# Antibody variants against the RecA-dependent nuclease Ref

The site on the recombination enhancement RecA-dependent nuclease (Ref) poses a problem of mixed chemistry. Aliphatic side chains and prolines lie among histidines, charged groups and exposed backbone, much of it in loops. An antibody Fv has to cover the nonpolar surface while offering partners to the polar groups it shields from water.

The target sequence, which may be a single domain of the protein: MRKDEKEHIEKVVSLGCIVCSGWGIQDSPAEAHHIGNGTMGKKASNFEVIPLCPAHHRLGGYGVAVHAGRKAFESAYGTERELLEIVLEKINE

The starting Fv: VH: QVQLVQSGAEVKKPGSSVKVSCKASGYNFKFLIISWVRQAPGQGLEYLGIIAALTDETNYNEKFKGRVTITADKSTSTAYMELSSLRSEDTAVYYCAREFITTTSASGVLPVWGQGTMVTVSS VL: DVVMTQSPLSLPVTLGQPASISCRSSQSLLDSDGNTVLYWFQQRPGQSPRRLIYEVSNRDSGVPDRFSGSGSGTDFTLKISRVEAEDVGVYYCMQSVQSPFTFGQGTKLEIK

Modelled complex:
């Protein structure tokens, strides 16, 4: 991973989980989730990441974790692109 | 250092319930995710489910859905796993384990385990 | 559920000799973040499981360098370059690509 990618990811995760933040819970520790994943052979960009706590990223069930079902996650919390726009706006303020 | 300390061994009759506790220390409990795994004597490991303490969100293995309830008490930094309608095949060591958070990887998956709680179900 | 299949299930080894444990999954363990989420655990007699390796090949802190993991897709291997007495126990692979997390059946390593 390049230095600029690492610095970007560190800035993003320092925001805390974007879903928890929408519930008024600040500074929930987060992991980087890559939007538009490479499941179809498409490369995931290290600049297109949103910060999710482990429950909303990978460990929660259907409708909670994005890994458990993207459409259900997006129905509950907003699309990955909408969340990314919020994240990018926050790190550039 | 994160520590997970579980409640002591239990002997139960078929049809009853058991509630195993898992007390966490060394980290802010409300940010913890606690997983539960069991192991029947001489057998492998079987995942039961998780709770995210911050939101009380749970995710259960469907094989146990309806019989397992996982809860968290933030005031005592303790997670609980309750298994109802016990059968002899529920005899196992029950473990809690903690998920860690890392910036870019799943290196946080189950790195810290409690000592285990033996539950014996016999008539 | 993702099925994890280990072989061998019993592995007697002479002290100082290498050991190799295979784990196969019923589907790819590549997650949407590009990580291959395959883990190895060691359970010594009478103890809780201990994670040895995360994401195929990364050793946890305090795990001796004689332990190594490799593989991709659905085919994974744990190797011990020189087996020592303290390596006796049961080894499990596990996946975290989808819920529920599932473990292999275990490989019991014993000293001949």
């Amino acid at each position: 991973m390049r230095k600029d990618e690492k610095e970007h990811i560190e800035k993003v995760v320092s925001l805390g989980c974007i879903v928890c933040s929408g519930w008024g819970i600040q500074d929930s520790p987060a992991e980087a989730h890559h939007i538009g994943n490479g499941t179809m052979g498409k490369k995931a960009s290290n600049f297109e990441v949103i910060p999710l706590c482990p429950a909303h990223h990978r460990l929660g069930g259907y409708g909670v974790a994005v890994h458990a079902g993207r459409k259900a996650f997006e129905s509950a919390y907003g699309t990955e692109r909408e969340l990314l726009e919020i994240v990018l706006e926050k790190i550039n303020e | 250092q994160v520590q997970l300390v579980q409640s002591g061994a239990e002997v139960k009759k078929p049809g009853s319930s058991v509630k195993v506790s898992c007390k966490a220390s060394g980290y802010n409990f409300k940010f913890l995710i606690i997983s539960w795994v069991r192991q029947a004597p001489g057998q492998g490991l079987e995942y039961l489910g998780i709770i995210a303490a911050l939101t009380d969100e749970t995710n259960y293995n469907e094989k146990f859905k309806g019989r397992v309830t996982i809860t968290a008490d933030k005031s005592t930094s303790t997670a609980y796993m309750e298994l109802s309608s016990l059968r002899s095949e529920d005899t196992a060591v029950y473990y809690c384990a903690r998920e860690f958070i890392t910036t870019t990887s799943a290196s946080g998956v189950l790195p810290v385990w409690g000592q285990g709680t033996m539950v014996t179900v016999s008539s | 559920d993702v099925v994890m299949t280990q072989s061998p299930l019993s592995l007697p080894v002479t002290l100082g000799q290498p050991a190799s444990i295979s784990c196969r999954s019923s589907q790819s363990l590549l997650d949407s973040d590009g990580n291959t989420v395959l883990y190895w655990f060691q359970q010594r007699p009478g103890q809780s499981p201990r994670r040895l390796i995360y994401e195929v090949s990364n050793r946890d802190s305090g795990v001796p360098d004689r332990f190594s993991g490799s593989g991709s897709g659905t085919d994974f291997t744990l190797k011990i370059s020189r087996v020592e007495a303290e390596d006796v126990g049961v080894y499990y692979c596990m996946q975290s690509v989808q819920s529920p997390f599932t473990f292999g059946q275990g490989t019991k390593l014993e000293i001949k």

The structures and outcomes described here all come from a predictive model, and no binding has been measured. Residues are numbered sequentially along each chain, without an antibody numbering scheme, and VH and VL denote the binder's heavy and light variable domains. Each variant is compared with the parent sequence, meaning the best design up to that point.

## The VH loops

VH Thr103Ile changes a CDR-H3 residue that rests against target Val13 and forms a backbone-to-backbone hydrogen bond with target Ala32. The substitution is predicted to be harmless but no help, and the parent sequence stays. Isoleucine keeps both contacts, which suggests that the threonine hydroxyl contributes little.

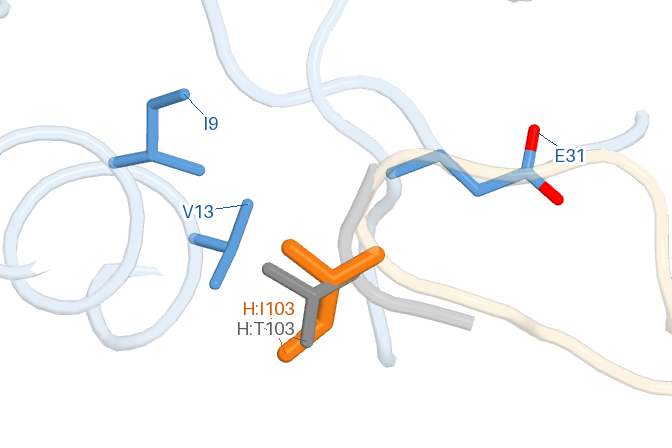
VH Thr103Ile beside target Ile9, Val13 and Glu31, with the old side chain in gray, the new one in orange and target residues in blue. Throughout, dashed lines are the polar contacts of just the one model drawn; the text follows the consensus of the predictions, so the two can differ.

In CDR-H2, VH Glu57Ile replaces a glutamate that lies against target Trp23 and His56 and hydrogen bonds to that histidine. This variant comes out far ahead in the prediction and becomes the parent sequence. Isoleucine contacts target Ala55, His56 and Val64, a largely nonpolar patch that probably suits a branched hydrocarbon better than a carboxylate, which is costly to strip of water. The gain comes despite the loss of hydrogen bonds from VH Asn59 to target Gly60 and from VH Thr103 to target Ala32.

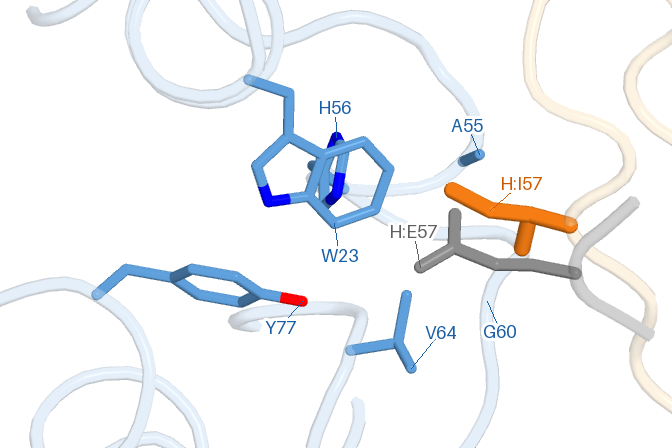
VH Glu57Ile among target Trp23, Ala55, His56 and Val64.

VH Phe31Asp exchanges a CDR-H1 ring that sits on target Pro29 for a short acid. It is predicted to improve binding and is carried forward. The aspartate has no stable contact with the target, but VH Lys30 now meets target Pro29, VH Thr103 regains its backbone bond, and VH Thr104 touches target Ile9. Removing the bulky ring may let the surrounding loops settle more favorably.

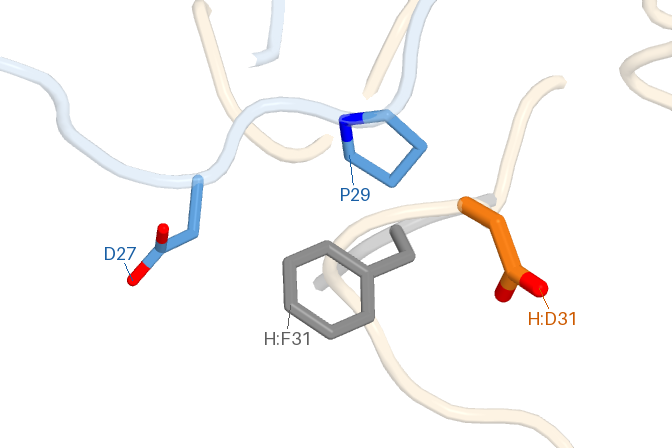
VH Phe31Asp near target Asp27 and Pro29.

VH Phe100Pro/VL Phe101Glu alters both CDR3 loops. The VH phenylalanine hydrogen bonds through its backbone to target Arg58, and the VL phenylalanine lies against target Leu59. The pair is predicted to weaken binding and is dropped. Both new residues only graze the target, and the backbone bond at VH Thr103 is lost. Proline may distort CDR-H3, or glutamate may be a poor neighbor for leucine, but the two effects cannot be separated.

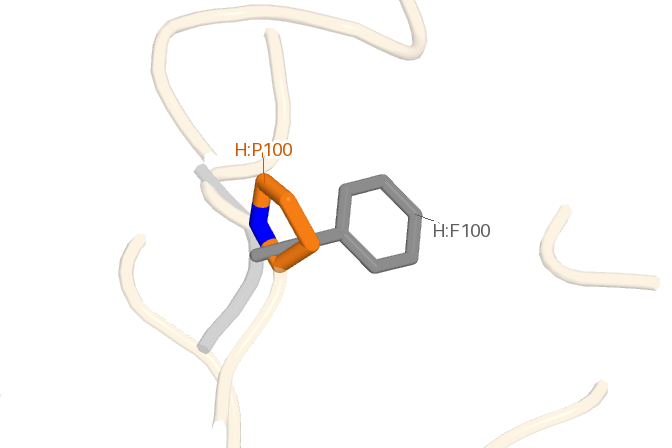
VH Phe100Pro, with no target residue near enough to be drawn.

VH Ala52Val/Thr102Gly changes two residues that make only glancing contact, the first from CDR-H2 with target Ala55 and the second from CDR-H3 with target Glu31. The variant comes out behind in the prediction, so the parent sequence stands. Valine now packs against target Ala55 and the glycine backbone bonds to target Glu31, while VH Ile57 loses target His56 and VH Asn59 loses target Gly61. Added flexibility from glycine is a possible cost, though this pair alone cannot show it.

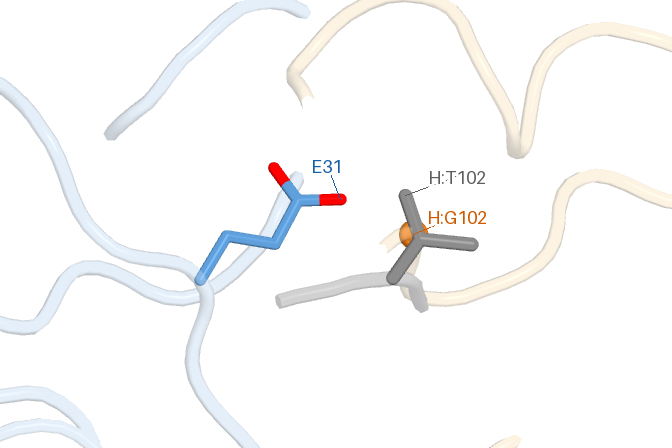
VH Thr102Gly next to target Glu31.

VH Leu54Phe/Thr102Tyr introduces two aromatic rings. The leucine, in CDR-H2, touches target Ile25 and Ser28, and the threonine skims target Glu31. Predicted binding is about the same, and neither substitution is kept. Phenylalanine extends its reach to target Asp27 and Pro29, and tyrosine both packs against and hydrogen bonds to target Glu31 and Arg58. Contacts lost at VH Asn59, Thr103 and Thr104 may offset these additions.

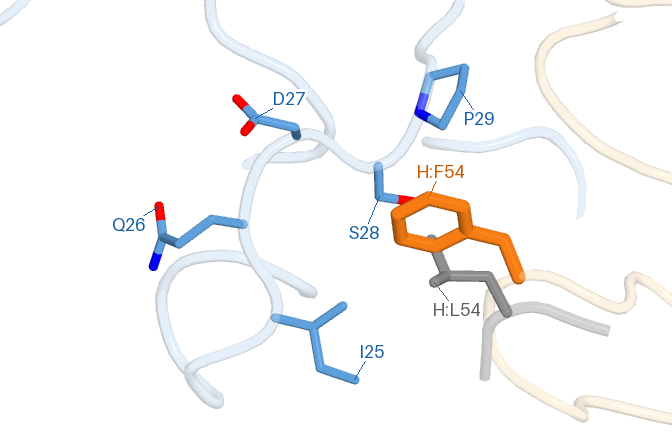
VH Leu54Phe along the target loop from Ile25 to Pro29.

VH Ala52Val, now on its own, enlarges the alanine that brushes target Ala55. It comes out level in the prediction and is not retained. Valine again gains contact with target Ala55 as VH Ile57 loses target His56, apparently an even trade. The earlier setback with this valine therefore probably stems from VH Thr102Gly or from the combination.

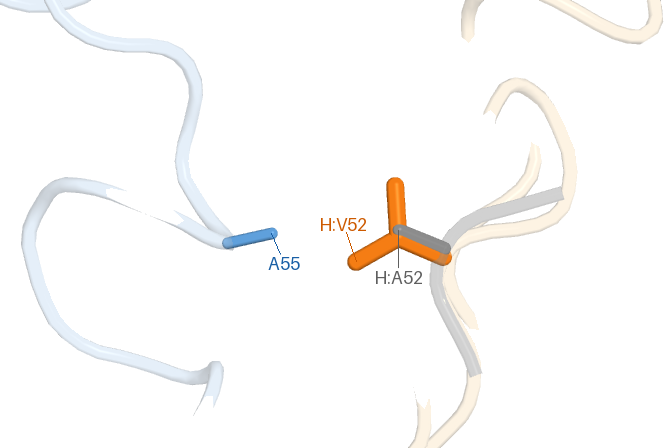
VH Ala52Val facing target Ala55.

VH Ile50Val/Phe100Ser shortens a CDR-H2 isoleucine that touches target Leu59 and replaces the CDR-H3 phenylalanine whose backbone bonds to target Arg58. This variant is predicted to bind better, and both substitutions enter the parent sequence. Valine still reaches target Leu59, whereas serine lacks the backbone bond and scarcely meets the target. The contacts do not explain the gain, and neither substitution can be credited alone. The result does suggest that the bond, also missing with proline, is dispensable.

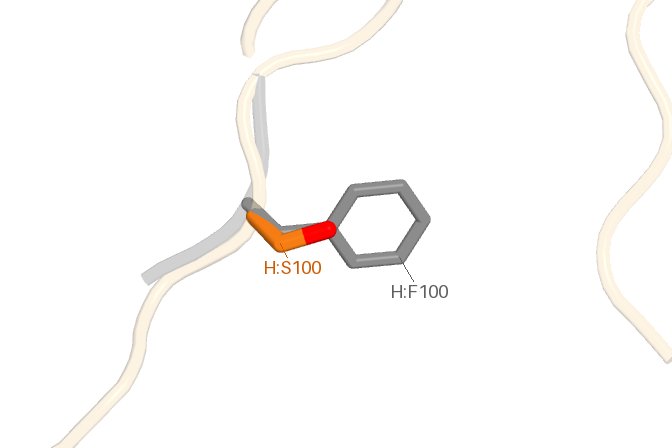
VH Phe100Ser, with no target residue within drawing range.

## CDR-L1 and its target neighbors

VL Asp31Asn removes the charge from a residue lying against target His67. The prediction is essentially unchanged, and aspartate stays. Asparagine makes the same contact, so the charge seems unimportant here.

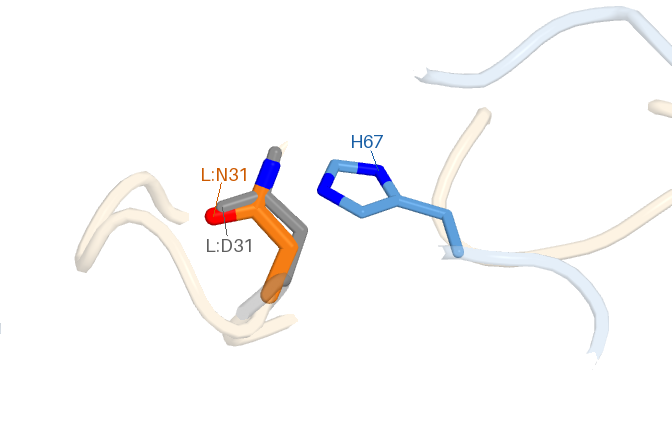
VL Asp31Asn beside target His67.

VL Gly34Phe puts a large side chain at a position with no lasting target contact. It is predicted to be neither helpful nor harmful and is left out. The ring reaches target Lys42 and Lys43, but lysines tend to be mobile and well solvated, so resting against them may yield little.

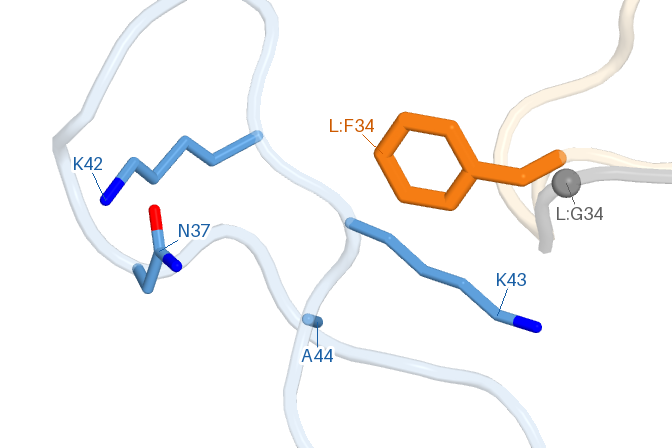
VL Gly34Phe with target Asn37, Lys42, Lys43 and Ala44.

## Around target Arg58 and Leu59

VH Val50Phe enlarges the CDR-H2 valine that contacts target Leu59. The variant is predicted to bind about as well as the parent sequence, which keeps valine. Phenylalanine holds that contact and adds target Ala55 and Gly60. The position appears to accept nonpolar side chains of several sizes without rewarding extra bulk.

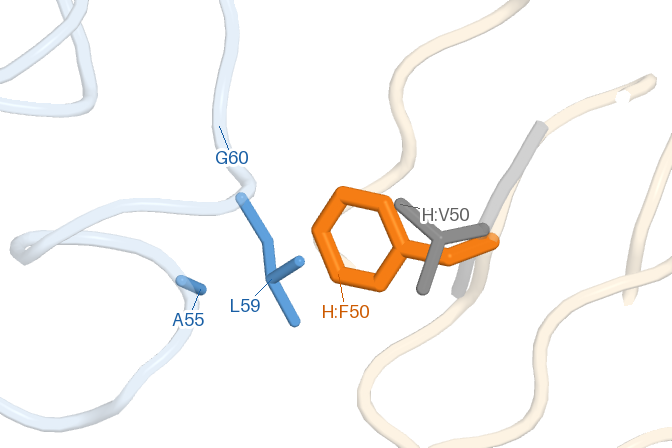
VH Val50Phe with target Ala55, Leu59 and Gly60.

VH Glu99Met replaces a CDR-H3 glutamate that forms a salt bridge with target Arg58 and leans on target Leu59. It is predicted to impair binding severely and is discarded. Methionine preserves the leucine contact but cannot pair with the arginine, and a regained bond from VH Asn59 to target Gly60 does not compensate. The lost salt bridge is the likely cause. Unlike the glutamate that started at VH position 57, this one has a positively charged partner.

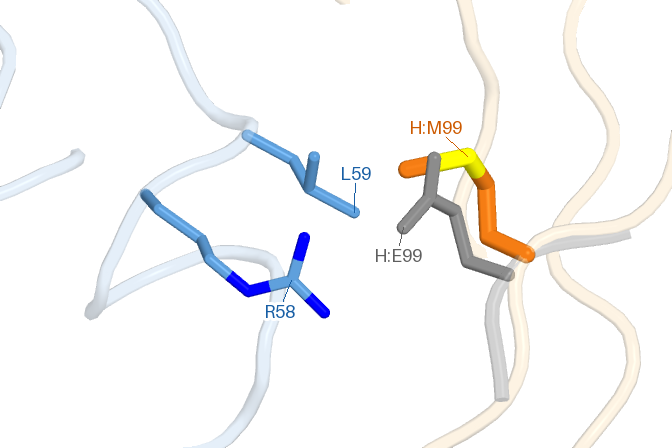
VH Glu99Met next to target Arg58 and Leu59.

Further along CDR-H3, VH Gly108Phe adds a ring where glycine just grazes target Arg58. The variant comes out far behind in the prediction, and glycine remains. Phenylalanine presses against target Glu31 and Arg58, and VH Thr103 loses its backbone bond. Other variants lose that bond without penalty, so crowding near the salt bridge or a need for glycine's backbone freedom is a more plausible explanation.

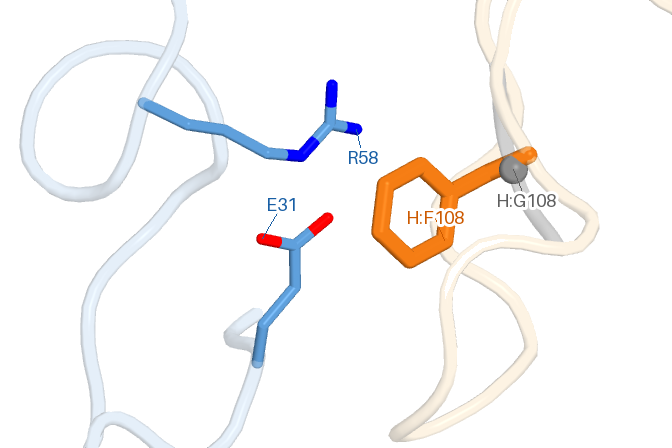
VH Gly108Phe near target Glu31 and Arg58.

VH Thr102Lys/Val109Gln changes two lightly engaged CDR-H3 residues, the threonine near target Ala30 and Glu31 and the valine near target Arg58. Predicted binding hardly moves, and the pair is not adopted. Lysine packs against target Glu31 and Arg58 and bonds to the former through its backbone, while glutamine stays at the margin. Repulsion between lysine and arginine may cancel the value of the added contact.

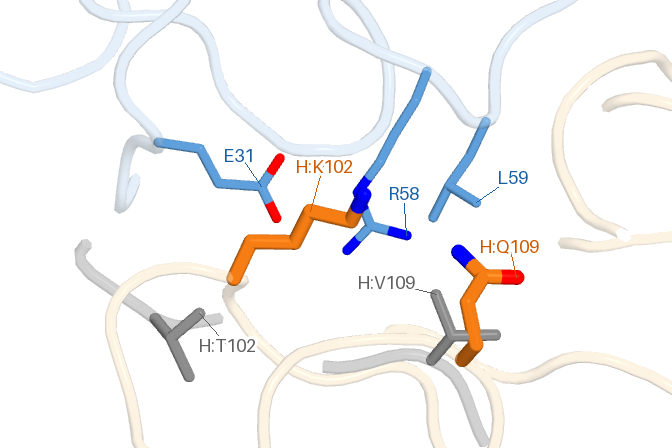
VH Thr102Lys/Val109Gln with target Glu31, Arg58 and Leu59.

## The middle of CDR-H3 and the CDR1 loops

VH Ile101Ser places a small polar residue where isoleucine touches target Pro29 and Pro54. The substitution is predicted to be harmless, with no gain to carry forward. Serine still meets both prolines and adds a hydrogen bond to the backbone of target Ala30, which may make up for its smaller nonpolar surface.

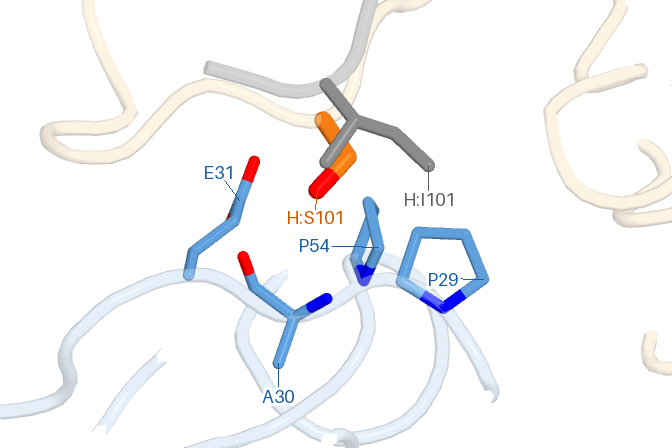
VH Ile101Ser among target Pro29, Ala30, Glu31 and Pro54.

VH Asp31Glu/Thr103Asn lengthens an aspartate that hardly reaches target Pro29 and replaces the threonine that contacts target Val13 and Ala32. The prediction is a near tie, leaving the parent sequence in place. Glutamate now rests on target Pro29, and asparagine keeps target Val13 but loses the backbone bond. The two effects may each be small, or they may cancel.

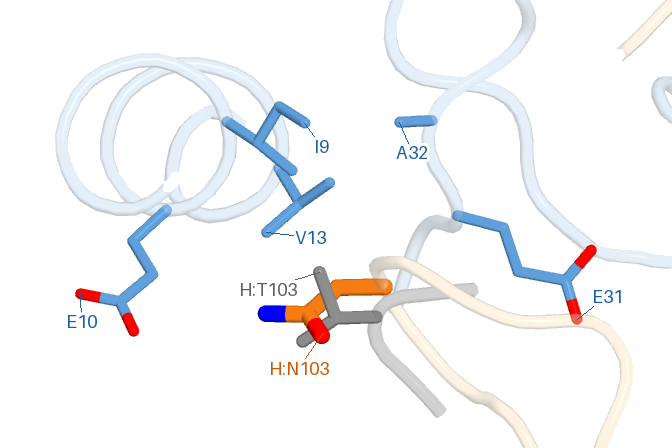
VH Thr103Asn with target Ile9, Glu10, Val13, Glu31 and Ala32.

VH Thr103Phe/VL Asp31His puts rings in place of that same threonine and of the aspartate beside target His67. Together they are predicted to weaken binding greatly, and neither is kept. Phenylalanine leaves target Val13 and Ala32 for Met1 and Ile9. The new histidine hydrogen bonds to target His67, but nearby VL Asp33 loses its bonds to target His34 and His57. Disruption of this polar network is a plausible cause, although neither substitution is tested alone.

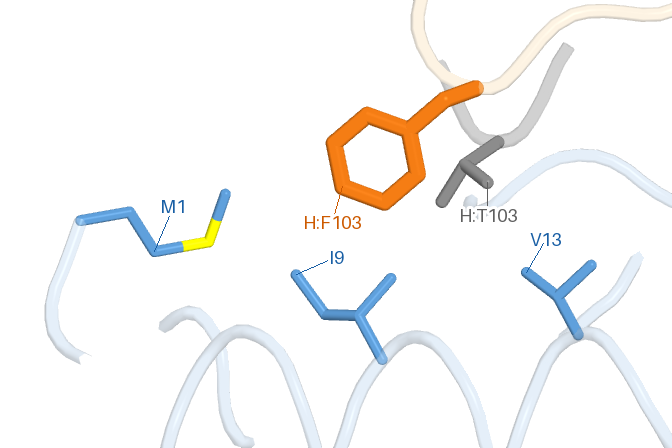
VH Thr103Phe near target Met1, Ile9 and Val13.

## The interface as a whole

The best design carries VH Phe31Asp/Ile50Val/Glu57Ile/Phe100Ser with an unchanged VL. It is predicted to bind far better than the starting Fv, and its interface is modelled with confidence.

Its sequence: VH: QVQLVQSGAEVKKPGSSVKVSCKASGYNFKDLIISWVRQAPGQGLEYLGVIAALTDITNYNEKFKGRVTITADKSTSTAYMELSSLRSEDTAVYYCARESITTTSASGVLPVWGQGTMVTVSS VL: DVVMTQSPLSLPVTLGQPASISCRSSQSLLDSDGNTVLYWFQQRPGQSPRRLIYEVSNRDSGVPDRFSGSGSGTDFTLKISRVEAEDVGVYYCMQSVQSPFTFGQGTKLEIK

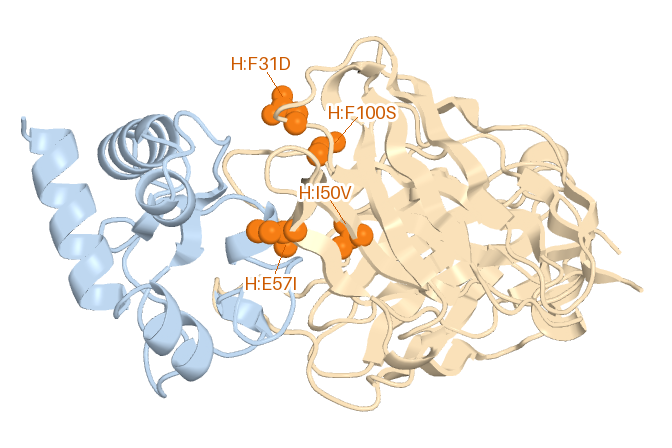
The whole complex, with the target in pale blue, the binder in pale orange and the side chains that differ from the start as orange spheres.

The predictions most clearly favor a branched nonpolar side chain at VH position 57, against target Ala55, His56 and Val64, and a glutamate at VH position 99 to pair with target Arg58. The favored design also surrounds target Leu59 with nonpolar residues, VH Val50 and VL Phe101, and offers hydrogen bonds from VL Ser32 to target His67 and from VL Asp33 to target His34, His57 and His67. Support for these VL residues is less direct, since none is varied alone.

Elsewhere, the predictions prefer aspartate to phenylalanine at VH position 31, and they favor VH Val50 and Ser100 as a pair. They tolerate serine at VH position 101 and modest side chains that stay on target Val13 at VH position 103. They argue against removing the charge of VH Glu99 or placing a bulky ring at VH Gly108. The combinations VH Phe100Pro/VL Phe101Glu, VH Ala52Val/Thr102Gly and VH Thr103Phe/VL Asp31His are also disfavored. No variant that adds an aromatic ring comes out ahead in the prediction, so matching the local chemistry appears to matter more on this target than enlarging the contact surface.